Researcher: The target is a type II toxin-antitoxin system RelE/ParE family toxin from Flavobacterium.

Target sequence: MRKVVISKRATYELEDLFDFLDYKWSIDIRKKVAQKLNKNIEKIRLNPELFPKSTVRNTRKCVVSKQISLYYDFDEKNLNILRIFDTRQDPNKIKKIE

Starting nanobody, numbered sequentially: QVQLVESGGGLVQAGGSLRLSCAASRRSVRFFGMAWFRQAPGKEREFVAKINWDGSSTTYGDSVKGRFTISRDNAEYLVYLQMDSLKPEDTAVYYCAANEFLFIPGSEKRVDYWGQGTQVTVSS

Modelled complex:
Amino acid sequence: MRKVVISKRATYELEDLFDFLDYKWSIDIRKKVAQKLNKNIEKIRLNPELFPKSTVRNTRKCVVSKQISLYYDFDEKNLNILRIFDTRQDPNKIKKIE
Amino acid sequence: QVQLVESGGGLVQAGGSLRLSCAASRRSVRFFGMAWFRQAPGKEREFVAKINWDGSSTTYGDSVKGRFTISRDNAEYLVYLQMDSLKPEDTAVYYCAANEFLFIPGSEKRVDYWGQGTQVTVSS
Repeated sequence: MRKVVISKRATYELEDLFDFLDYKWSIDIRKKVAQKLNKNIEKIRLNPELFPKSTVRNTRKCVVSKQISLYYDFDEKNLNILRIFDTRQDPNKIKKIE
Repeated sequence: QVQLVESGGGLVQAGGSLRLSCAASRRSVRFFGMAWFRQAPGKEREFVAKINWDGSSTTYGDSVKGRFTISRDNAEYLVYLQMDSLKPEDTAVYYCAANEFLFIPGSEKRVDYWGQGTQVTVSS
């Protein structure tokens, strides 16, 4: 079974997302988002080819919700979570991703 | 609502071993990052060990690395801390901790659930 590895950048993005949700919304909403992230990470860990490759990179995008996406790649041993984005946080951060 | 209950604490002589257990009230805990923290009297709470949801990644505090082992049994919804080569400096209340994400990111600020604690006393 592949090990889930979260990149340094994705870790900061996750912490920013949870801080934003706690501050702007509520701890209950942040917990629900965390549950959704867990479910989707498990889904792609078990079936990492579920989503198509990007045309310019060997990365794949998992749409967690309308506002939240995961970018990942994988090999025989690892599922690598590369980026975590929430369009509600900061439009400028979104532009840097693309 | 998740409740965490620690057990296995007690009095042990230096050089001895103890195994702490943490039982969770909900099956959803199998998807949580889990950790152990400890707090000695008059000191701040200290990170001891953490484990991701499927047990594939573990991290230890420097003072316990090589002596303590964190593990989990998701079929029984249990998390363990095997404590070997105990020293008087290991005397503390030990707390089980959980986060609703697959691992506990960052500091203890992201801990969602704390147990009540179990006392470990190591005599010289």

Modeller: All structures and effects on binding here are computed predictions, not measurements.

Researcher: The first candidate combines S56G in CDR2 with P105G in CDR3. Ser56 rests against target Lys3, and Pro105 against target Leu14. What happens?

Modeller: Predicted affinity increases, making this the template for further mutations. Gly56 forms a backbone hydrogen bond with Lys3, Gly105 has no lasting contact, and binder Glu100 loses its backbone hydrogen bond with target Asn38. The glycines may let the loops settle differently, but neither can be credited alone.

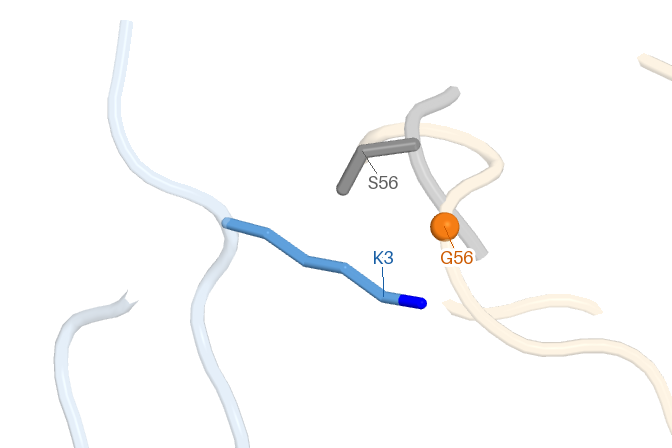
S56G beside target Lys3, with the old side chain gray, the new one orange and target residues blue. In every panel, a dashed line is a polar contact in that particular model; the text goes by what most predictions agree on, which may be fewer bonds.

Researcher: What about G56S with L102D? Gly56 bonds to target Lys3, while Leu102 in CDR3 touches target Asn38 and Ile41 and has a backbone hydrogen bond with Asn38.

Modeller: The modelled interaction gets much weaker, and the nanobody cannot be placed reliably. Since the starting design accommodates serine, the likelier cause is a charge next to hydrophobic Ile41.

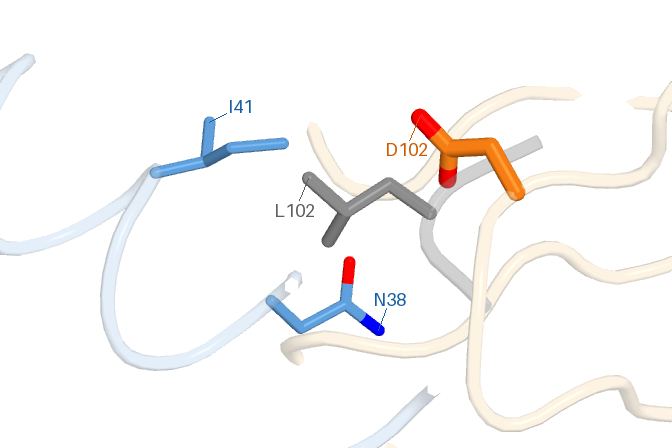
L102D with target Asn38 and Ile41.

Researcher: And L102I with R110M? Leu102 has those same contacts. Arg110, also in CDR3, forms salt bridges with target Glu15, Asp19 and Asp22 and lies against Phe18.

Modeller: This pair is predicted to impair binding, and its contacts are uncertain. Methionine cannot pair with the acidic helix, and isoleucine's branching may fit poorly, so either could contribute.

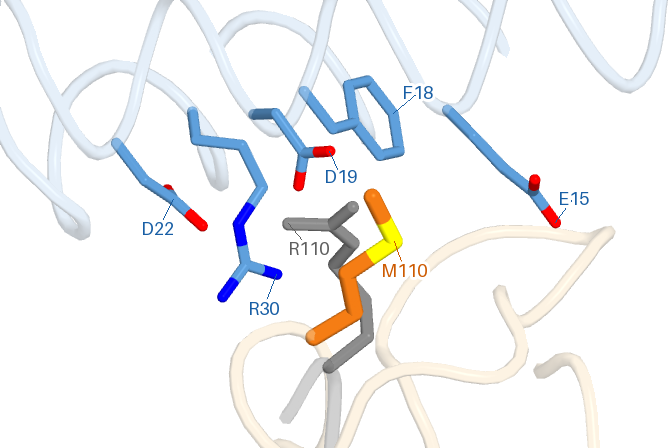
R110M with target Glu15, Phe18, Asp19, Asp22 and Arg30.

Researcher: What does R110T do alone, at that same acidic patch?

Modeller: Predicted affinity decreases sharply. No dependable arrangement emerges, probably because threonine lacks both the charge and the reach for those salt bridges.

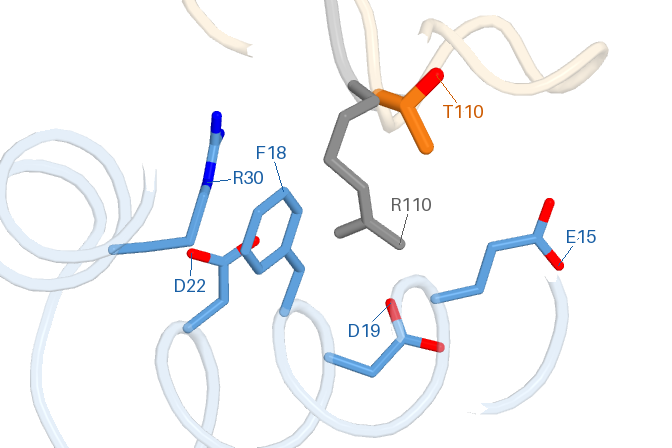
R110T with target Glu15, Phe18, Asp19, Asp22 and Arg30.

Researcher: Asp112 in CDR3 forms a salt bridge with target Arg30 and touches Lys31. How does D112V fare?

Modeller: It is far inferior by the score, with no trustworthy placement. Valine presumably leaves these basic target residues without a complementary charge.

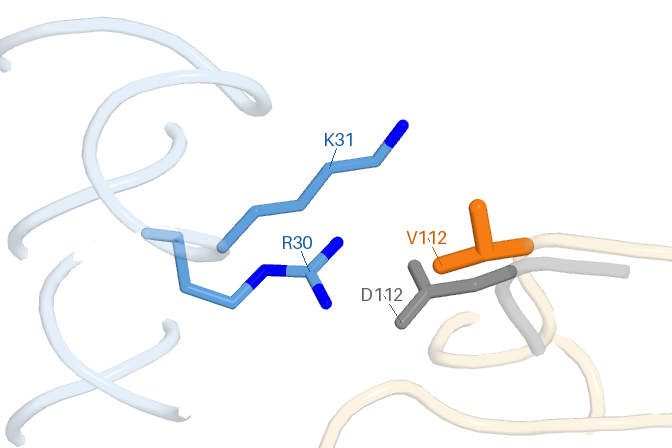
D112V with target Arg30 and Lys31.

Researcher: Next is F101L with R110I. Phe101 in CDR3 sits among target Ile6, Leu14, Phe18, Ala34, Leu37, Asn38 and Ile41, while Arg110 meets the acidic patch.

Modeller: Together they are predicted to be very harmful, leaving the geometry unclear. Leucine may underfill the largely hydrophobic pocket, although losing Arg110 could be explanation enough.

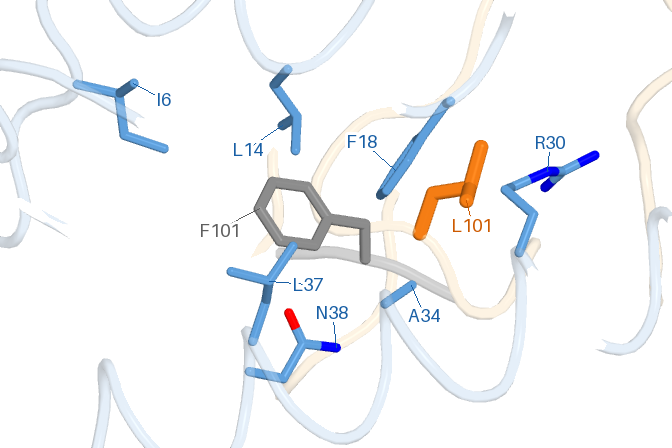
F101L among target residues including Ile6, Leu14, Phe18 and Leu37.

Researcher: Asn52 in CDR2 has no consistent target contact. What does N52S do?

Modeller: The modelled interaction gets stronger, and Ser52 joins the template. It makes no stable contact either, but binder Glu100 regains its backbone hydrogen bond with target Asn38, and binder Arg110 approaches the similarly charged target Arg30. An indirect loop adjustment is plausible, though the contacts do not settle the cause.

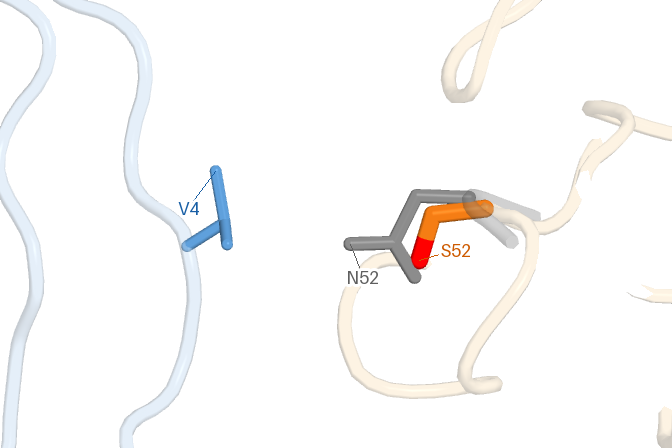
N52S near target Val4.

Researcher: And S28T in CDR1, where Ser28 also lacks a regular partner on the target?

Modeller: Predicted affinity is essentially unchanged, so the template keeps serine. Threonine finds no partner either, which probably explains why it is harmless.

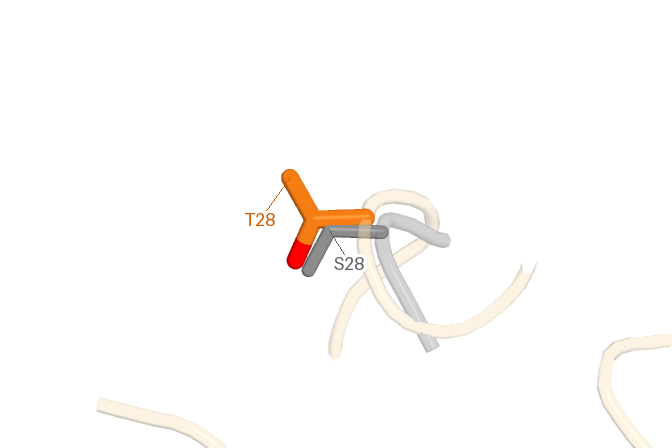
S28T, with no target residue close enough to draw.

Researcher: How about G56M with Y113F? Gly56 now only grazes target Lys3, and Tyr113 in CDR3 brushes target Lys31.

Modeller: This candidate is superior by the score and becomes the template. Met56 lies against Lys3, Phe113 has no persistent contact, and binder Glu100 loses its hydrogen bond to target Gln35. Methionine may suit the hydrocarbon stretch of lysine, but this pair does not separate the two effects.

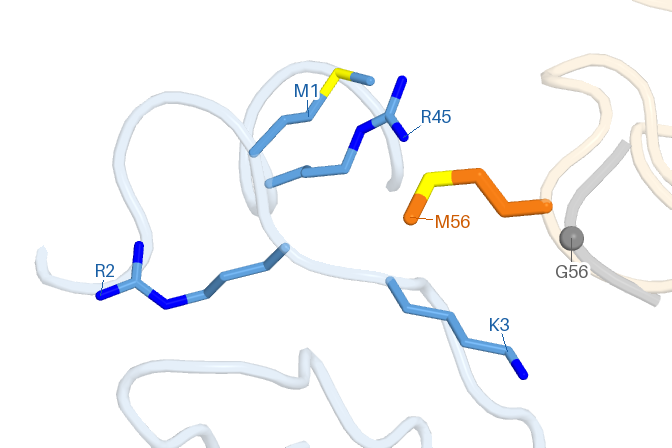
G56M with target Met1, Arg2, Lys3 and Arg45.

Researcher: Glu100 in CDR3 still leans on target Lys31. What follows from E100D?

Modeller: It is predicted to impair binding severely, and no convincing complex forms. The charge is the same, which suggests that glutamate's extra length matters for reach or loop shape.

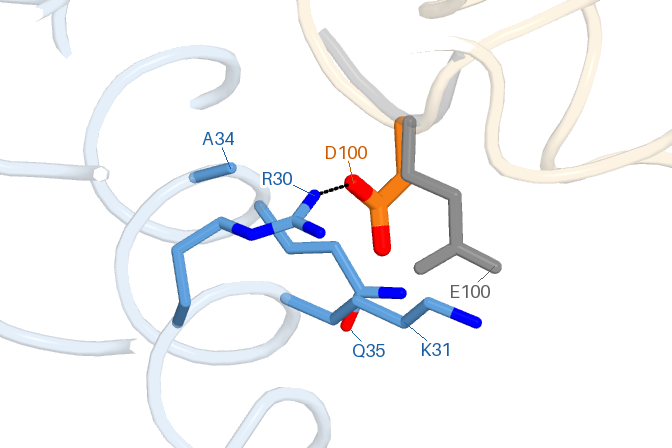
E100D with target Arg30, Lys31, Ala34 and Gln35.

Researcher: And R110G? Arg110 now pairs with target Asp19 and Asp22 and touches Phe18 and Arg30.

Modeller: Predicted affinity decreases steeply, with the placement unresolved. Removing the side chain eliminates its salt bridges, which apparently outweighs any relief from repulsion by Arg30.

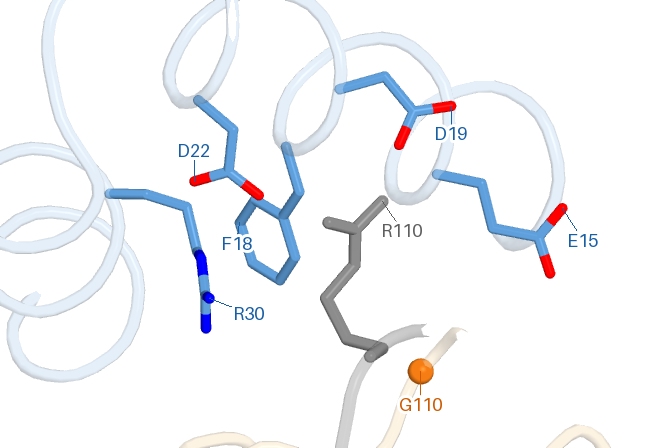
R110G with target Glu15, Phe18, Asp19, Asp22 and Arg30.

Researcher: Consider D54N with F103R. Asp54 in CDR2 forms a salt bridge with target Arg45, and Phe103 in CDR3 covers target Val4 and Ile6.

Modeller: The modelled interaction gets far weaker, and new contacts cannot be assigned. Asparagine gives up the charge pairing, while arginine brings charge to a hydrophobic strand surface. Either may be responsible.

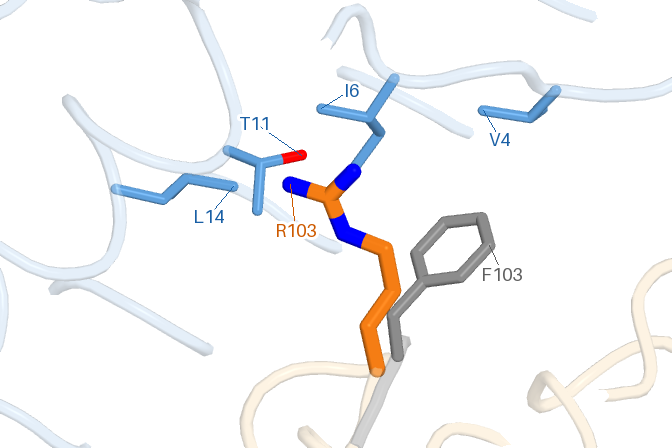
F103R laid onto the template's pose, with target Val4, Ile6, Thr11 and Leu14.

Researcher: What about D54Y with F103Y, at the same salt bridge and strand?

Modeller: That candidate is greatly inferior by the score and has no reliable orientation. Tyr54 cannot keep the salt bridge, and the Tyr103 hydroxyl may be costly to bury. Their separate effects remain unknown.

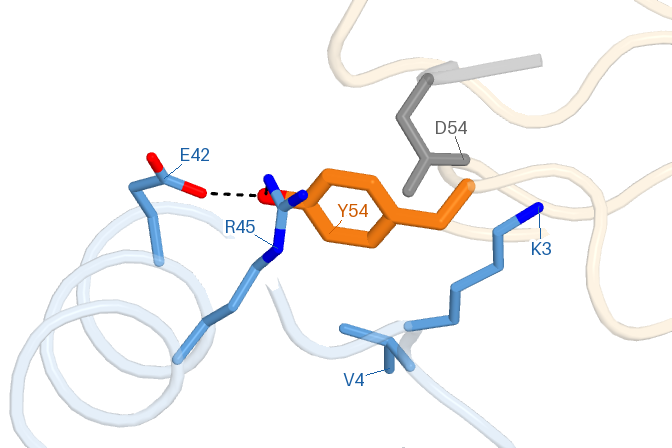
D54Y with target Lys3, Val4, Glu42 and Arg45.

Researcher: How does F101W with D112Q fare? Phe101 contacts target Ile6, Leu14, Phe18, Leu37 and Ile41, and Asp112 meets target Arg30 and Lys31.

Modeller: The combination is predicted to be highly harmful, and its binding mode is uncertain. Tryptophan may crowd the pocket, but glutamine removes the negative charge, as valine does, and that alone might suffice.

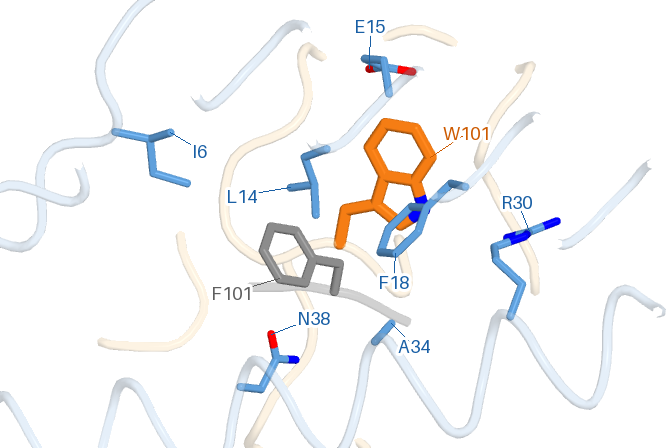
F101W among target residues including Ile6, Leu14, Phe18 and Ala34.

Researcher: Ser57 in CDR2 lightly touches target Lys3 and Val4. What about S57R?

Modeller: Predicted affinity decreases greatly, with no well-defined complex. A bulky, positive side chain may lack room here or repel Lys3.

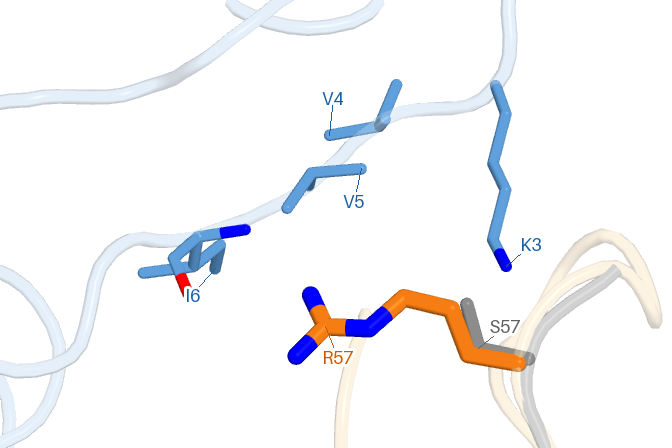
S57R laid onto the template's pose, with target Lys3, Val4, Val5 and Ile6.

Researcher: And F113Y, a return to tyrosine where Phe113 has no sustained target contact?

Modeller: It is predicted to improve binding and is kept. Tyr113 brushes target Lys31 again, and binder Glu100 recovers its hydrogen bond to target Gln35, so the hydroxyl may help organize this region. The candidate differs from the N52S template only by Met56, which points to methionine as the source of the earlier pair's gain.

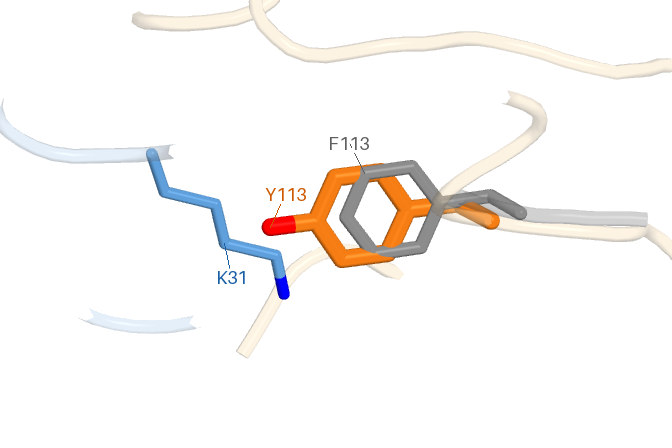
F113Y beside target Lys31.

Researcher: Which design is best overall?

Modeller: This last template, carrying N52S, S56M and P105G, is far superior to the start by the score, and its interface is confidently predicted.

Final sequence: QVQLVESGGGLVQAGGSLRLSCAASRRSVRFFGMAWFRQAPGKEREFVAKISWDGMSTTYGDSVKGRFTISRDNAEYLVYLQMDSLKPEDTAVYYCAANEFLFIGGSEKRVDYWGQGTQVTVSS

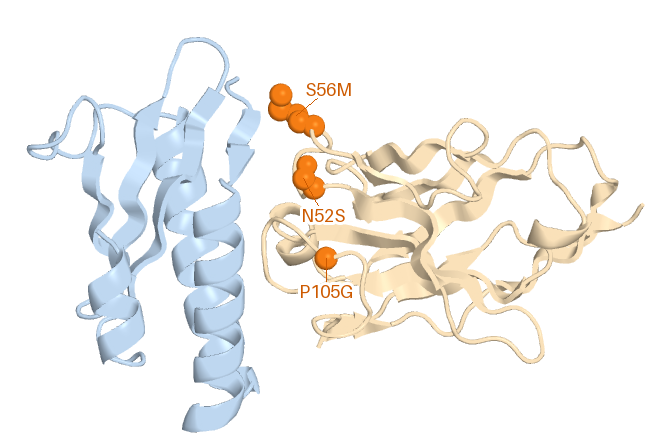
The final complex, with the target pale blue, the binder pale orange and side chains that differ from the start as orange spheres.

Researcher: What does this target want from a binder?

Modeller: The predictions favor a hydrophobic center flanked by complementary charges. Binder Phe101 fills the pocket around target Leu14, Phe18 and Leu37, Leu102 meets target Asn38 and Ile41, and Phe103 covers target Val4 and Ile6. These binder residues change only in paired mutations, so their individual requirements are less certain. Binder Phe31 and Trp53, never varied, add hydrogen bonds with target Asn38 and Glu42, respectively.

Single mutations support a long, positive side chain at binder position 110 for target Asp19 and Asp22, an acid at 112 for target Arg30, and glutamate's length at 100 near target Lys31 and Gln35. Paired mutations suggest keeping an acid at 54 for target Arg45. Around them, the predictions favor binder Ser52, Met56 and Tyr113. They argue against removing the salt bridges, shortening Glu100, placing arginine at 57 and, more tentatively, putting charge into the hydrophobic center.